The target is a DUF2267 domain-containing protein from Rubrobacteraceae.

Target sequence: MQYEEFIDRVQQRAGLDSFSEAEETTQAVLTTLGEYLVGGEGLDLASQLPQGLAEHLRREPPDRPMIYSFPDFLQEIGEREGVNTDEASAHAHAVVSVLQEAVSEGEMDDVRRQFPSEFDPLFD

The site of interest spans a loop, including P62 through I67 and S69, and neighbouring helical residues, including E35, Y36, D72, Q75, E76 and E79. It offers hydrophobic side chains alongside several acidic ones.

The binder is a nanobody with this starting sequence: QVQLQESGGGLVQAGGSLRLSCAASGNVSSIRQMGWYRQAPGKEREFVAGIATYGTQYADSVKGRFTISRDNAKNTVYLQMNSLKPEDTAVYYCAATRRLSWSTYWGQGTQVTVSS

Predicted structure:
Amino acid sequence: MQYEEFIDRVQQRAGLDSFSEAEETTQAVLTTLGEYLVGGEGLDLASQLPQGLAEHLRREPPDRPMIYSFPDFLQEIGEREGVNTDEASAHAHAVVSVLQEAVSEGEMDDVRRQFPSEFDPLFD
Amino acid sequence: QVQLQESGGGLVQAGGSLRLSCAASGNVSSIRQMGWYRQAPGKEREFVAGIATYGTQYADSVKGRFTISRDNAKNTVYLQMNSLKPEDTAVYYCAATRRLSWSTYWGQGTQVTVSS
């Protein structure tokens, strides 16, 4: 999937007014997702994405949460975007739904395995 | 900017108990999560337990034996370690993570030695 098609699908699914807003939303969600990934899973996921998206999934090694909390994950996205948690939830679901179409099923299974069941709504 | 001071380590026989404490000082409002890691000689530092306002998490190897708790008034976390095994022998490090950046502050560590 090419960069522009990814962003167009995010814009449609999140109900965003512009391509630029969809880029910001995509960056906020992918950056936050990458902070929760360990064991090189962020790099593996990035290898299946176009340049401009892949770079958001690269993270420096020491920065990750000790405790995975879905409300905290959404709050971090909302703080990055400047939106409330309900909007952040919708944006996260939109971006992850497009991500699942852009990468292999095997890679998405590996990503889902990193998260407790509390995060299942993110991948539905 | 944040200082962490561990205490409560020592020598204990297998099956015994210890309680570790970690007092945080400095800019404590920046702390989002607190917890414990451990490192045995020649091994990588591994997660033991973590606590935040929204819950706790444990490594599988310590579930049911270790309990993390927090005293918010004292900015202190505790690790109650029961049914200790020789495999629990390590330096135990307190850790605190910051809001939004997940940067980690580390204590100097406290030695726990479990003899058979």

Numbering is sequential along each chain and follows no antibody scheme. All structures and binding effects described here are computed, not measured. Each round makes substitutions in the baseline, the best binder so far. The first baseline is the starting nanobody, which has no reliably predicted position on the target.

## Round 1: position 51

I51->L in CDR2 weakens predicted binding. Leucine keeps the size of isoleucine but branches farther from the backbone. Neither design docks reliably, so contacts cannot explain the difference.

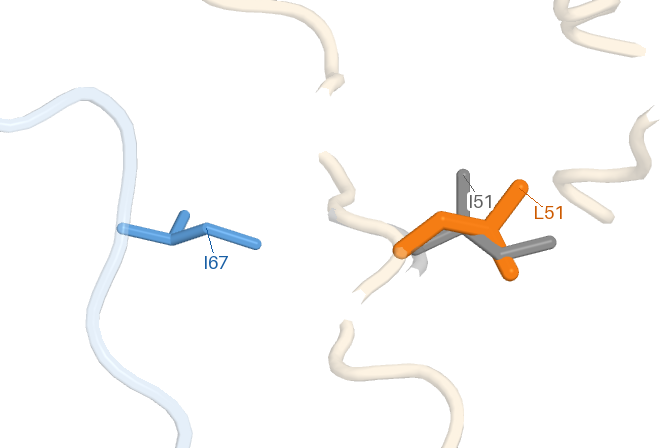
I51->L near target I67, overlaid on the new pose, with the old side chain gray, the new one orange and target residues blue. Each close-up shows one of several predicted models, with close polar atoms joined by dashes; the discussion ignores those that don't recur across predictions.

## Round 2: position 57

Q57->Y in CDR2 has a negative predicted effect. A flexible amide gives way to a bulky aromatic ring, and the binder's placement stays uncertain.

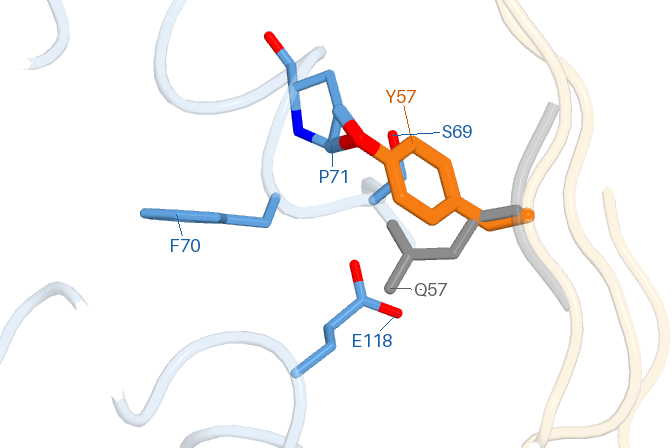
Q57->Y overlaid on the new pose, with target S69, F70, P71 and E118.

## Round 3: positions 32, 50, 52 and 101

With R32->H, G50->E, A52->L and S101->P, predicted binding is weaker. These substitutions span all three CDRs, and without a dependable pose or separate tests, none can be singled out.

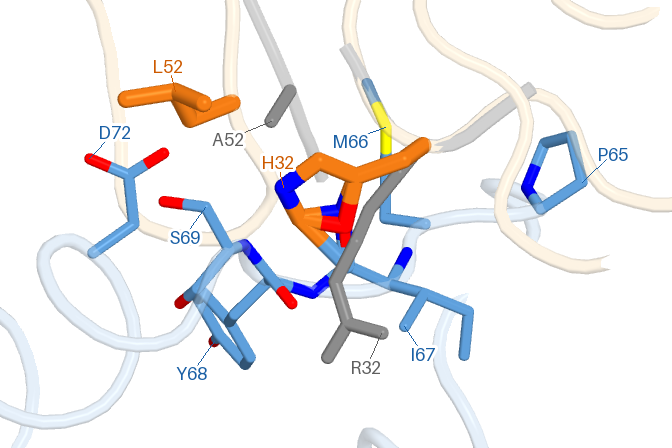
R32->H and A52->L overlaid on the new pose, with target P65 through S69 and D72.

## Round 4: positions 35, 95, 100 and 101

G35->K in CDR1, together with A95->V, L100->I and S101->G in CDR3, weakens predicted binding. The set alters charge, bulk and flexibility at once, and yields no trustworthy interface to interpret.

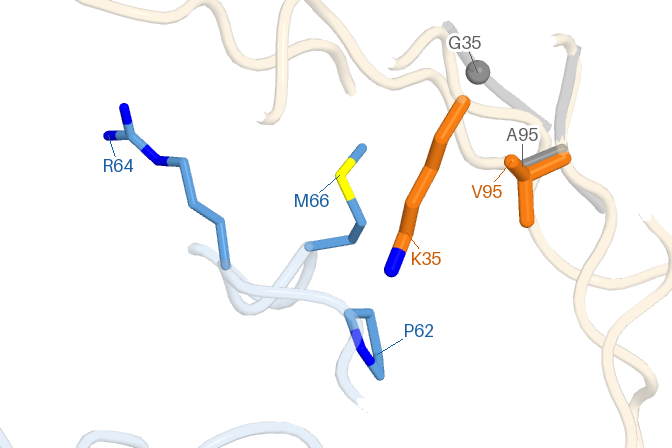
G35->K and A95->V overlaid on the new pose, with target P62, R64 and M66.

## Round 5: position 57

For Q57->I, the predicted effect is negative. Docking remains unresolved, but neither an aromatic nor an aliphatic replacement has helped, suggesting that added hydrophobicity here is not enough.

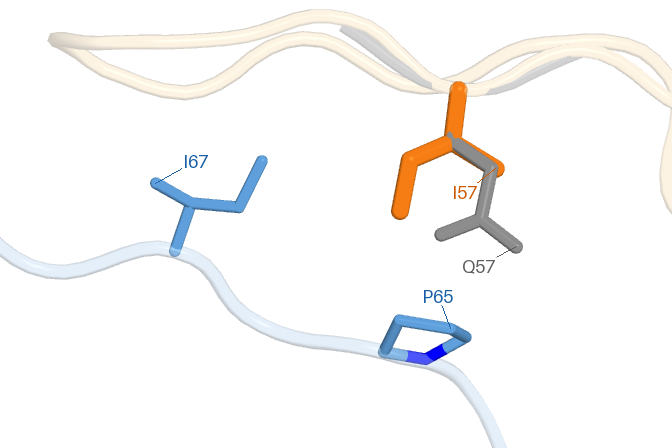
Q57->I overlaid on the new pose, with target P65 and I67.

## Round 6: positions 32, 33, 100 and 101

Combining R32->D, Q33->I, L100->M and S101->E gives weaker predicted binding. CDR1 and CDR3 both become more negative, which may suit an acidic site poorly, though no reliable pose supports that inference.

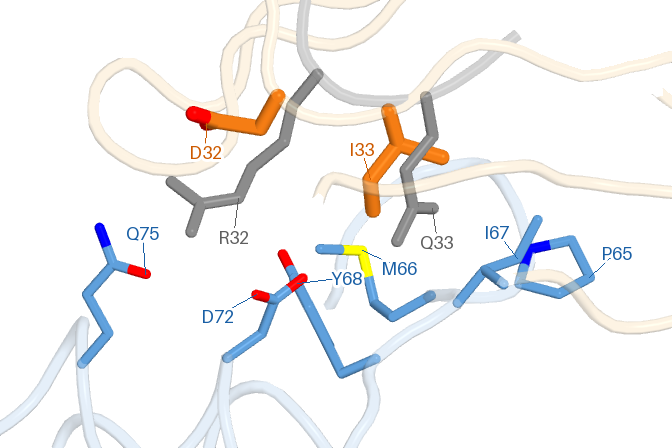
Q33->I and R32->D with target P65 through Y68, D72 and Q75.

## Round 7: position 34

M34->I in CDR1 has a negative predicted effect. This position usually faces a nanobody's core, so the cause may be internal packing. The interface is still undefined.

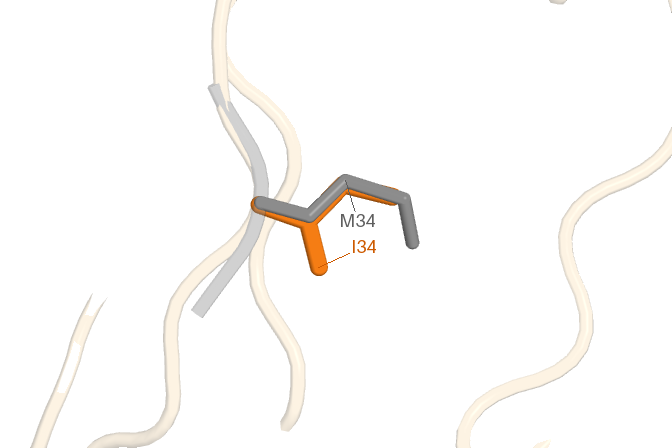
M34->I overlaid on the new pose, with no target residue close enough to draw.

## Round 8: position 102

After W102->T in CDR3, predicted binding is weaker. Threonine removes a broad aromatic surface, although neither design is placed well enough to show what that surface touches. The starting sequence remains the baseline.

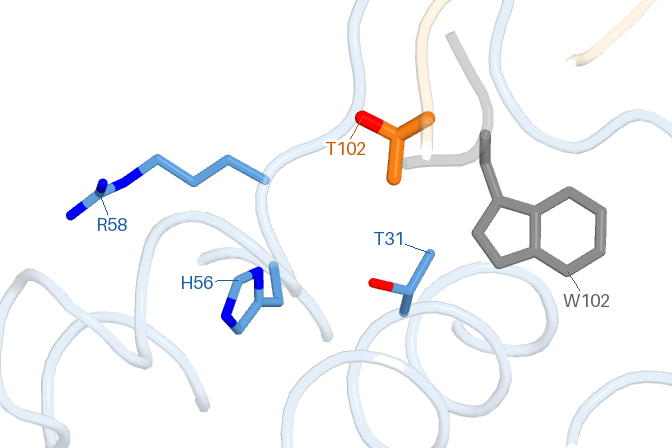
W102->T overlaid on the new pose, with target T31, H56 and R58.

## Round 9: position 103

S103->R in CDR3 strengthens predicted binding and enters the baseline. The binder now adopts a credible pose, in which R103 only grazes target D63. A positive charge may complement the acidic surroundings, but R103 forms no steady salt bridge.

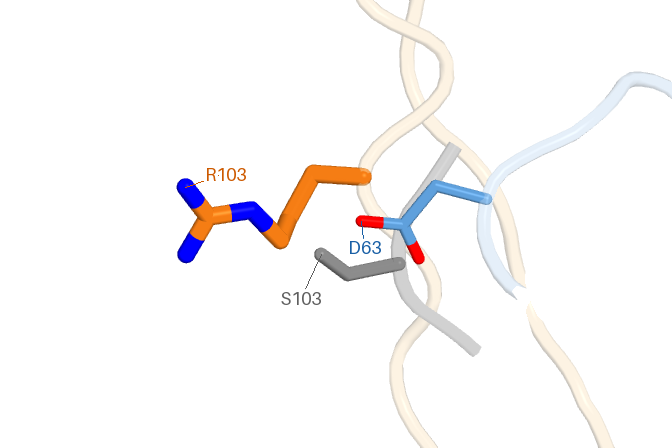
S103->R with target D63.

## Round 10: position 50

G50->I in CDR2 makes predicted binding much weaker and is discarded. The glycine lies just within reach of target M66 and I67, and with isoleucine the defined pose is lost. There is probably too little room for a branched side chain.

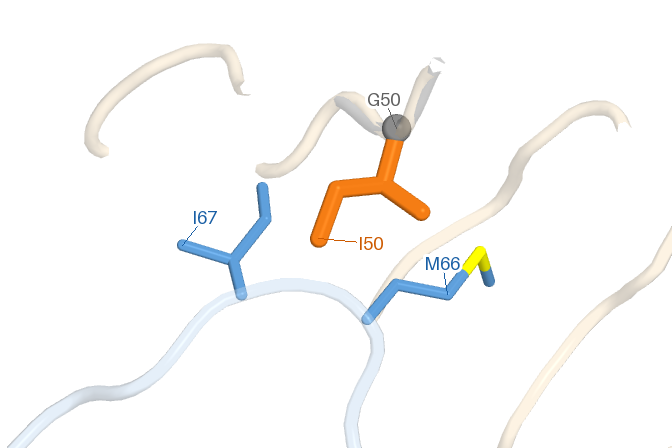
G50->I overlaid on the earlier pose, with target M66 and I67.

## Round 11: position 51

I51->V has a large positive predicted effect and is carried forward. Both side chains merely brush target I67, and the contacts change elsewhere. Binder R32 trades its salt bridge with target D72 for bridges to E76 and E79. Binder F47 comes to rest against target I67, while binder Q33 and Y54 stop doing so.

Valine keeps the beta branching that leucine lacked in round 1, and is smaller. It may therefore let the binding loops settle differently against the target.

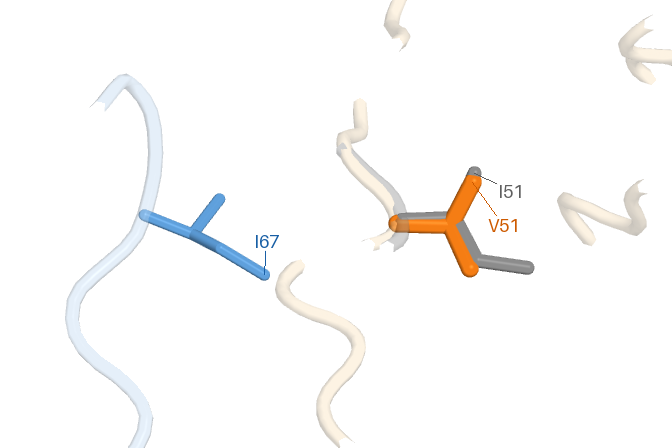
I51->V overlaid on the new pose, with target I67.

## Round 12: positions 53, 55, 57 and 100

With T53->N, G55->S, Q57->K and L100->G, predicted binding is stronger, and all four join the baseline. In CDR2, N53 keeps the backbone hydrogen bond to target D72 and adds a hydrogen bond to target Q75. S55 bonds to target S69, replacing the glycine's backbone bond to D72. K57 lies against target I67, as the glutamine did.

In CDR3, position 100 still only skims target E35. Nearby, binder W102 exchanges packing against E35 for a hydrogen bond to its backbone, and gains contact with target Y36. Binder Q33 and A52 lose their packing against target P65 and D72, respectively. The new polar bonds plausibly help, but no single substitution can take the credit.

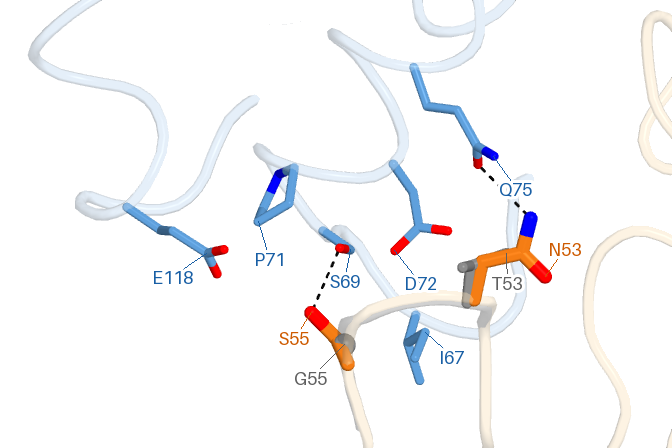
G55->S and T53->N with target I67, S69, P71, D72, Q75 and E118.

## Round 13: position 28

V28->T in CDR1 leaves predicted binding essentially unchanged, and the baseline keeps valine. Neither of these similarly shaped residues makes lasting contact with the target, which is consistent with the neutral result.

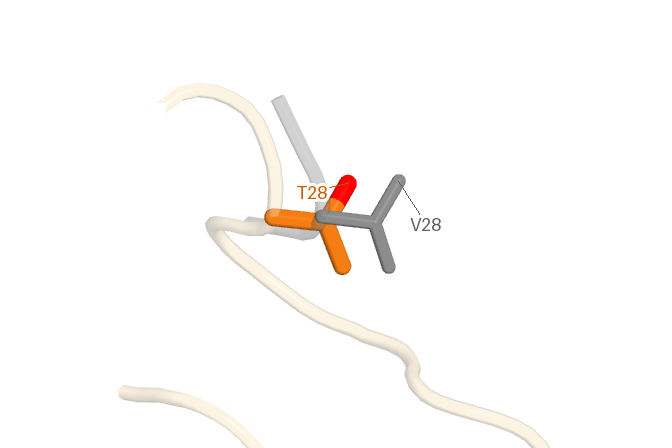
V28->T, with no target residue close enough to draw.

## Round 14: position 52

For A52->K in CDR2, the predicted effect is strongly negative, so alanine stays. Its methyl group sits against target I67, whereas the lysine variant cannot be placed reliably. A long, charged side chain probably does not fit. Leucine here was also part of an unfavorable set in round 3.

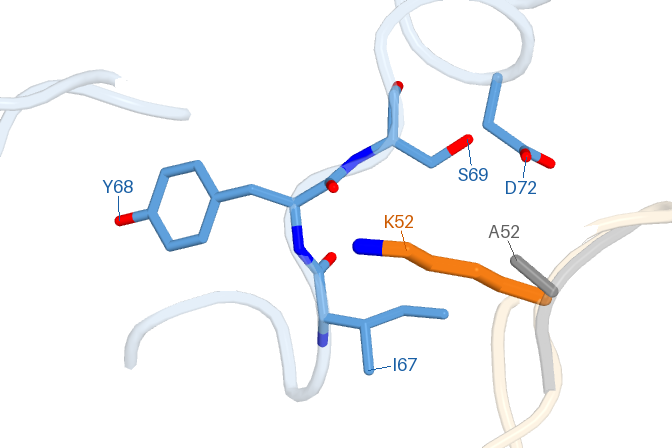
A52->K overlaid on the earlier pose, with target I67, Y68, S69 and D72.

## Round 15: position 102

W102->I weakens predicted binding and is not kept. Tryptophan hydrogen-bonds to the backbone of target E35 and lies against Y36, D63, R64 and P65. Isoleucine instead touches target E60 and P62 and makes a backbone-to-backbone hydrogen bond with D63. Elsewhere, binder T97 loses contact with target M66, and binder Q33 replaces F47 and A52 against target I67.

Like threonine earlier, isoleucine lacks both the broad indole ring and its NH donor, which may explain why neither can stand in for tryptophan.

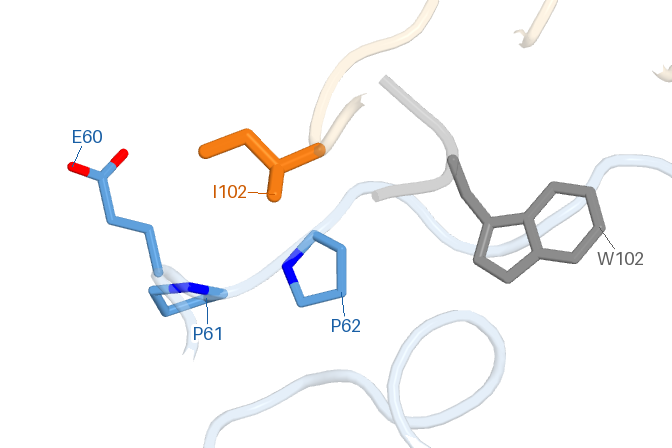
W102->I overlaid on the new pose, with target E60, P61 and P62.

## Round 16: position 55

S55->I gives much weaker predicted binding, and serine is retained. Isoleucine has no hydroxyl to bond with target S69, and the binder's placement becomes uncertain. Added bulk may matter too, since glycine here was compatible with a defined pose.

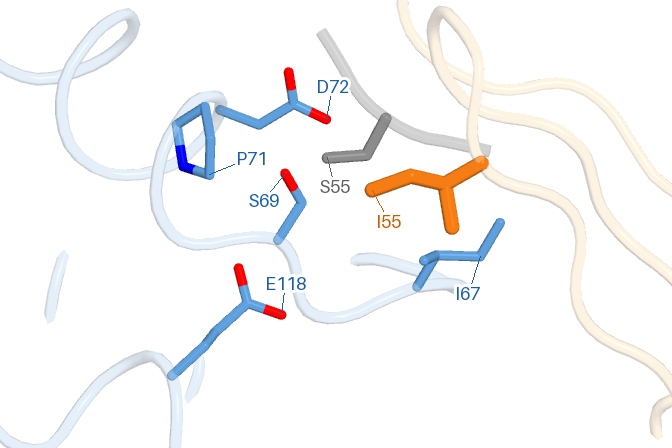
S55->I with target I67, S69, P71, D72 and E118.

## Round 17: position 104

T104->N in CDR3 has a positive predicted effect and becomes part of the baseline. Threonine makes glancing contact with target D63, and asparagine with target M66. Binder Q33 takes over from F47 and A52 against target I67. That same exchange accompanied weaker predicted binding in round 15, so the contacts do not clearly explain the gain.

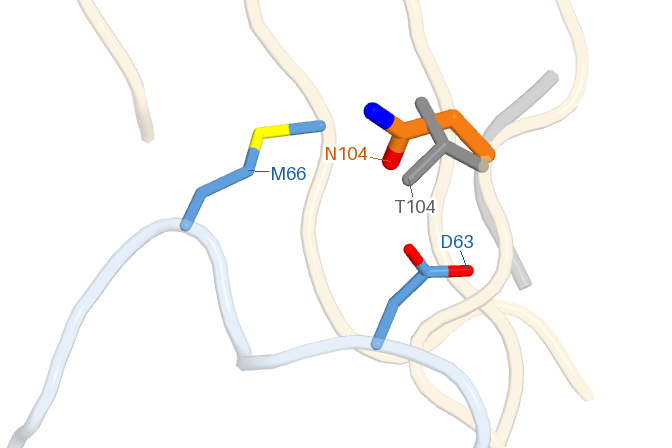
T104->N with target D63 and M66.

## Round 18: positions 54, 55, 56 and 102

Together, Y54->D, S55->Y, T56->R and W102->F make predicted binding much weaker, and the baseline stands. Binder Y54 rests against target P71, D72 and Q75, with a backbone hydrogen bond to D72, whereas aspartate holds no steady contact, perhaps because like charges repel. Y55 replaces the hydrogen bond to target S69 with packing against S69 and E118. R56 loses the threonine's faint contact with target I67, and F102 trades the tryptophan's network for packing against target E35 alone.

The pose shifts, binder N53 loses its hydrogen bonds, and binder S101 leaves target P62. The loss cannot be assigned to any one substitution.

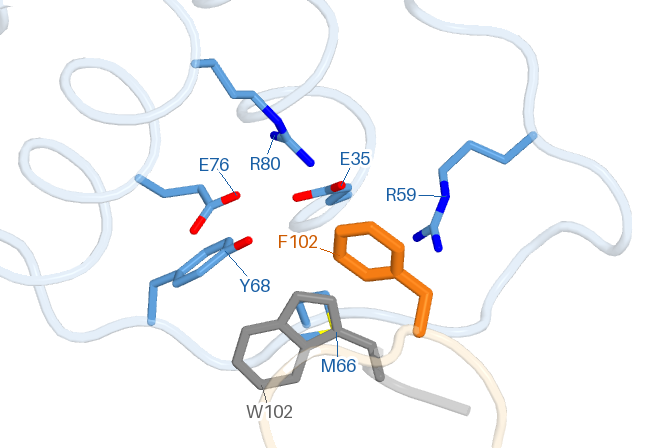
W102->F overlaid on the new pose, with target E35, R59, M66, Y68, E76 and R80.

## What the target favors

The best design is the baseline from round 17, whose predicted binding is much stronger than that of the start. It carries I51->V, T53->N, G55->S, Q57->K, L100->G, S103->R and T104->N, and its interface is modelled with confidence.

Final sequence: QVQLQESGGGLVQAGGSLRLSCAASGNVSSIRQMGWYRQAPGKEREFVAGVANYSTKYADSVKGRFTISRDNAKNTVYLQMNSLKPEDTAVYYCAATRRGSWRNYWGQGTQVTVSS

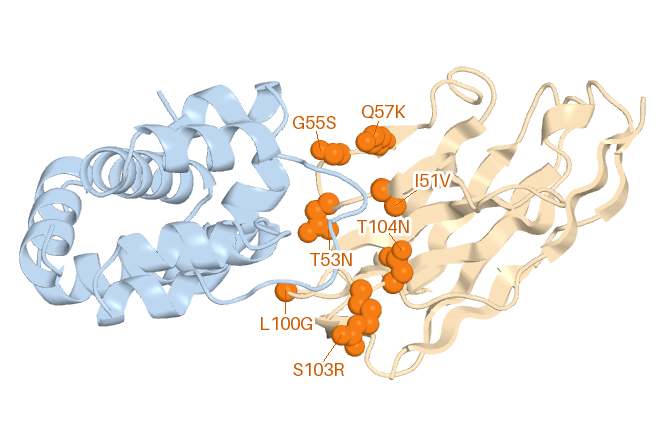
The final complex, with the target pale blue, the binder pale orange and side chains that differ from the start as orange spheres.

The predictions favor a binder that covers target M66 and I67 and makes polar bonds around them. Binder Q33, Y37, K57 and T97 supply the cover, with Q33 also bonding to the backbone of both residues. On the helical surface, a positive R32 pairs with target E76 and E79, while a polar N53 and an aromatic Y54 engage target D72 and Q75. A small hydroxyl side chain at binder position 55 reaches target S69. In CDR3, S101 meets target P62, and tryptophan at 102 spans the target loop and E35 and Y36.

Valine at 51, arginine at 103 and asparagine at 104 are also favored in the binder, despite little direct contact. The predictions argue against bulky side chains at 50, 52 and 55 and against replacing W102. More tentatively, since it was tested only in combinations, they disfavor adding negative charge opposite this acidic site.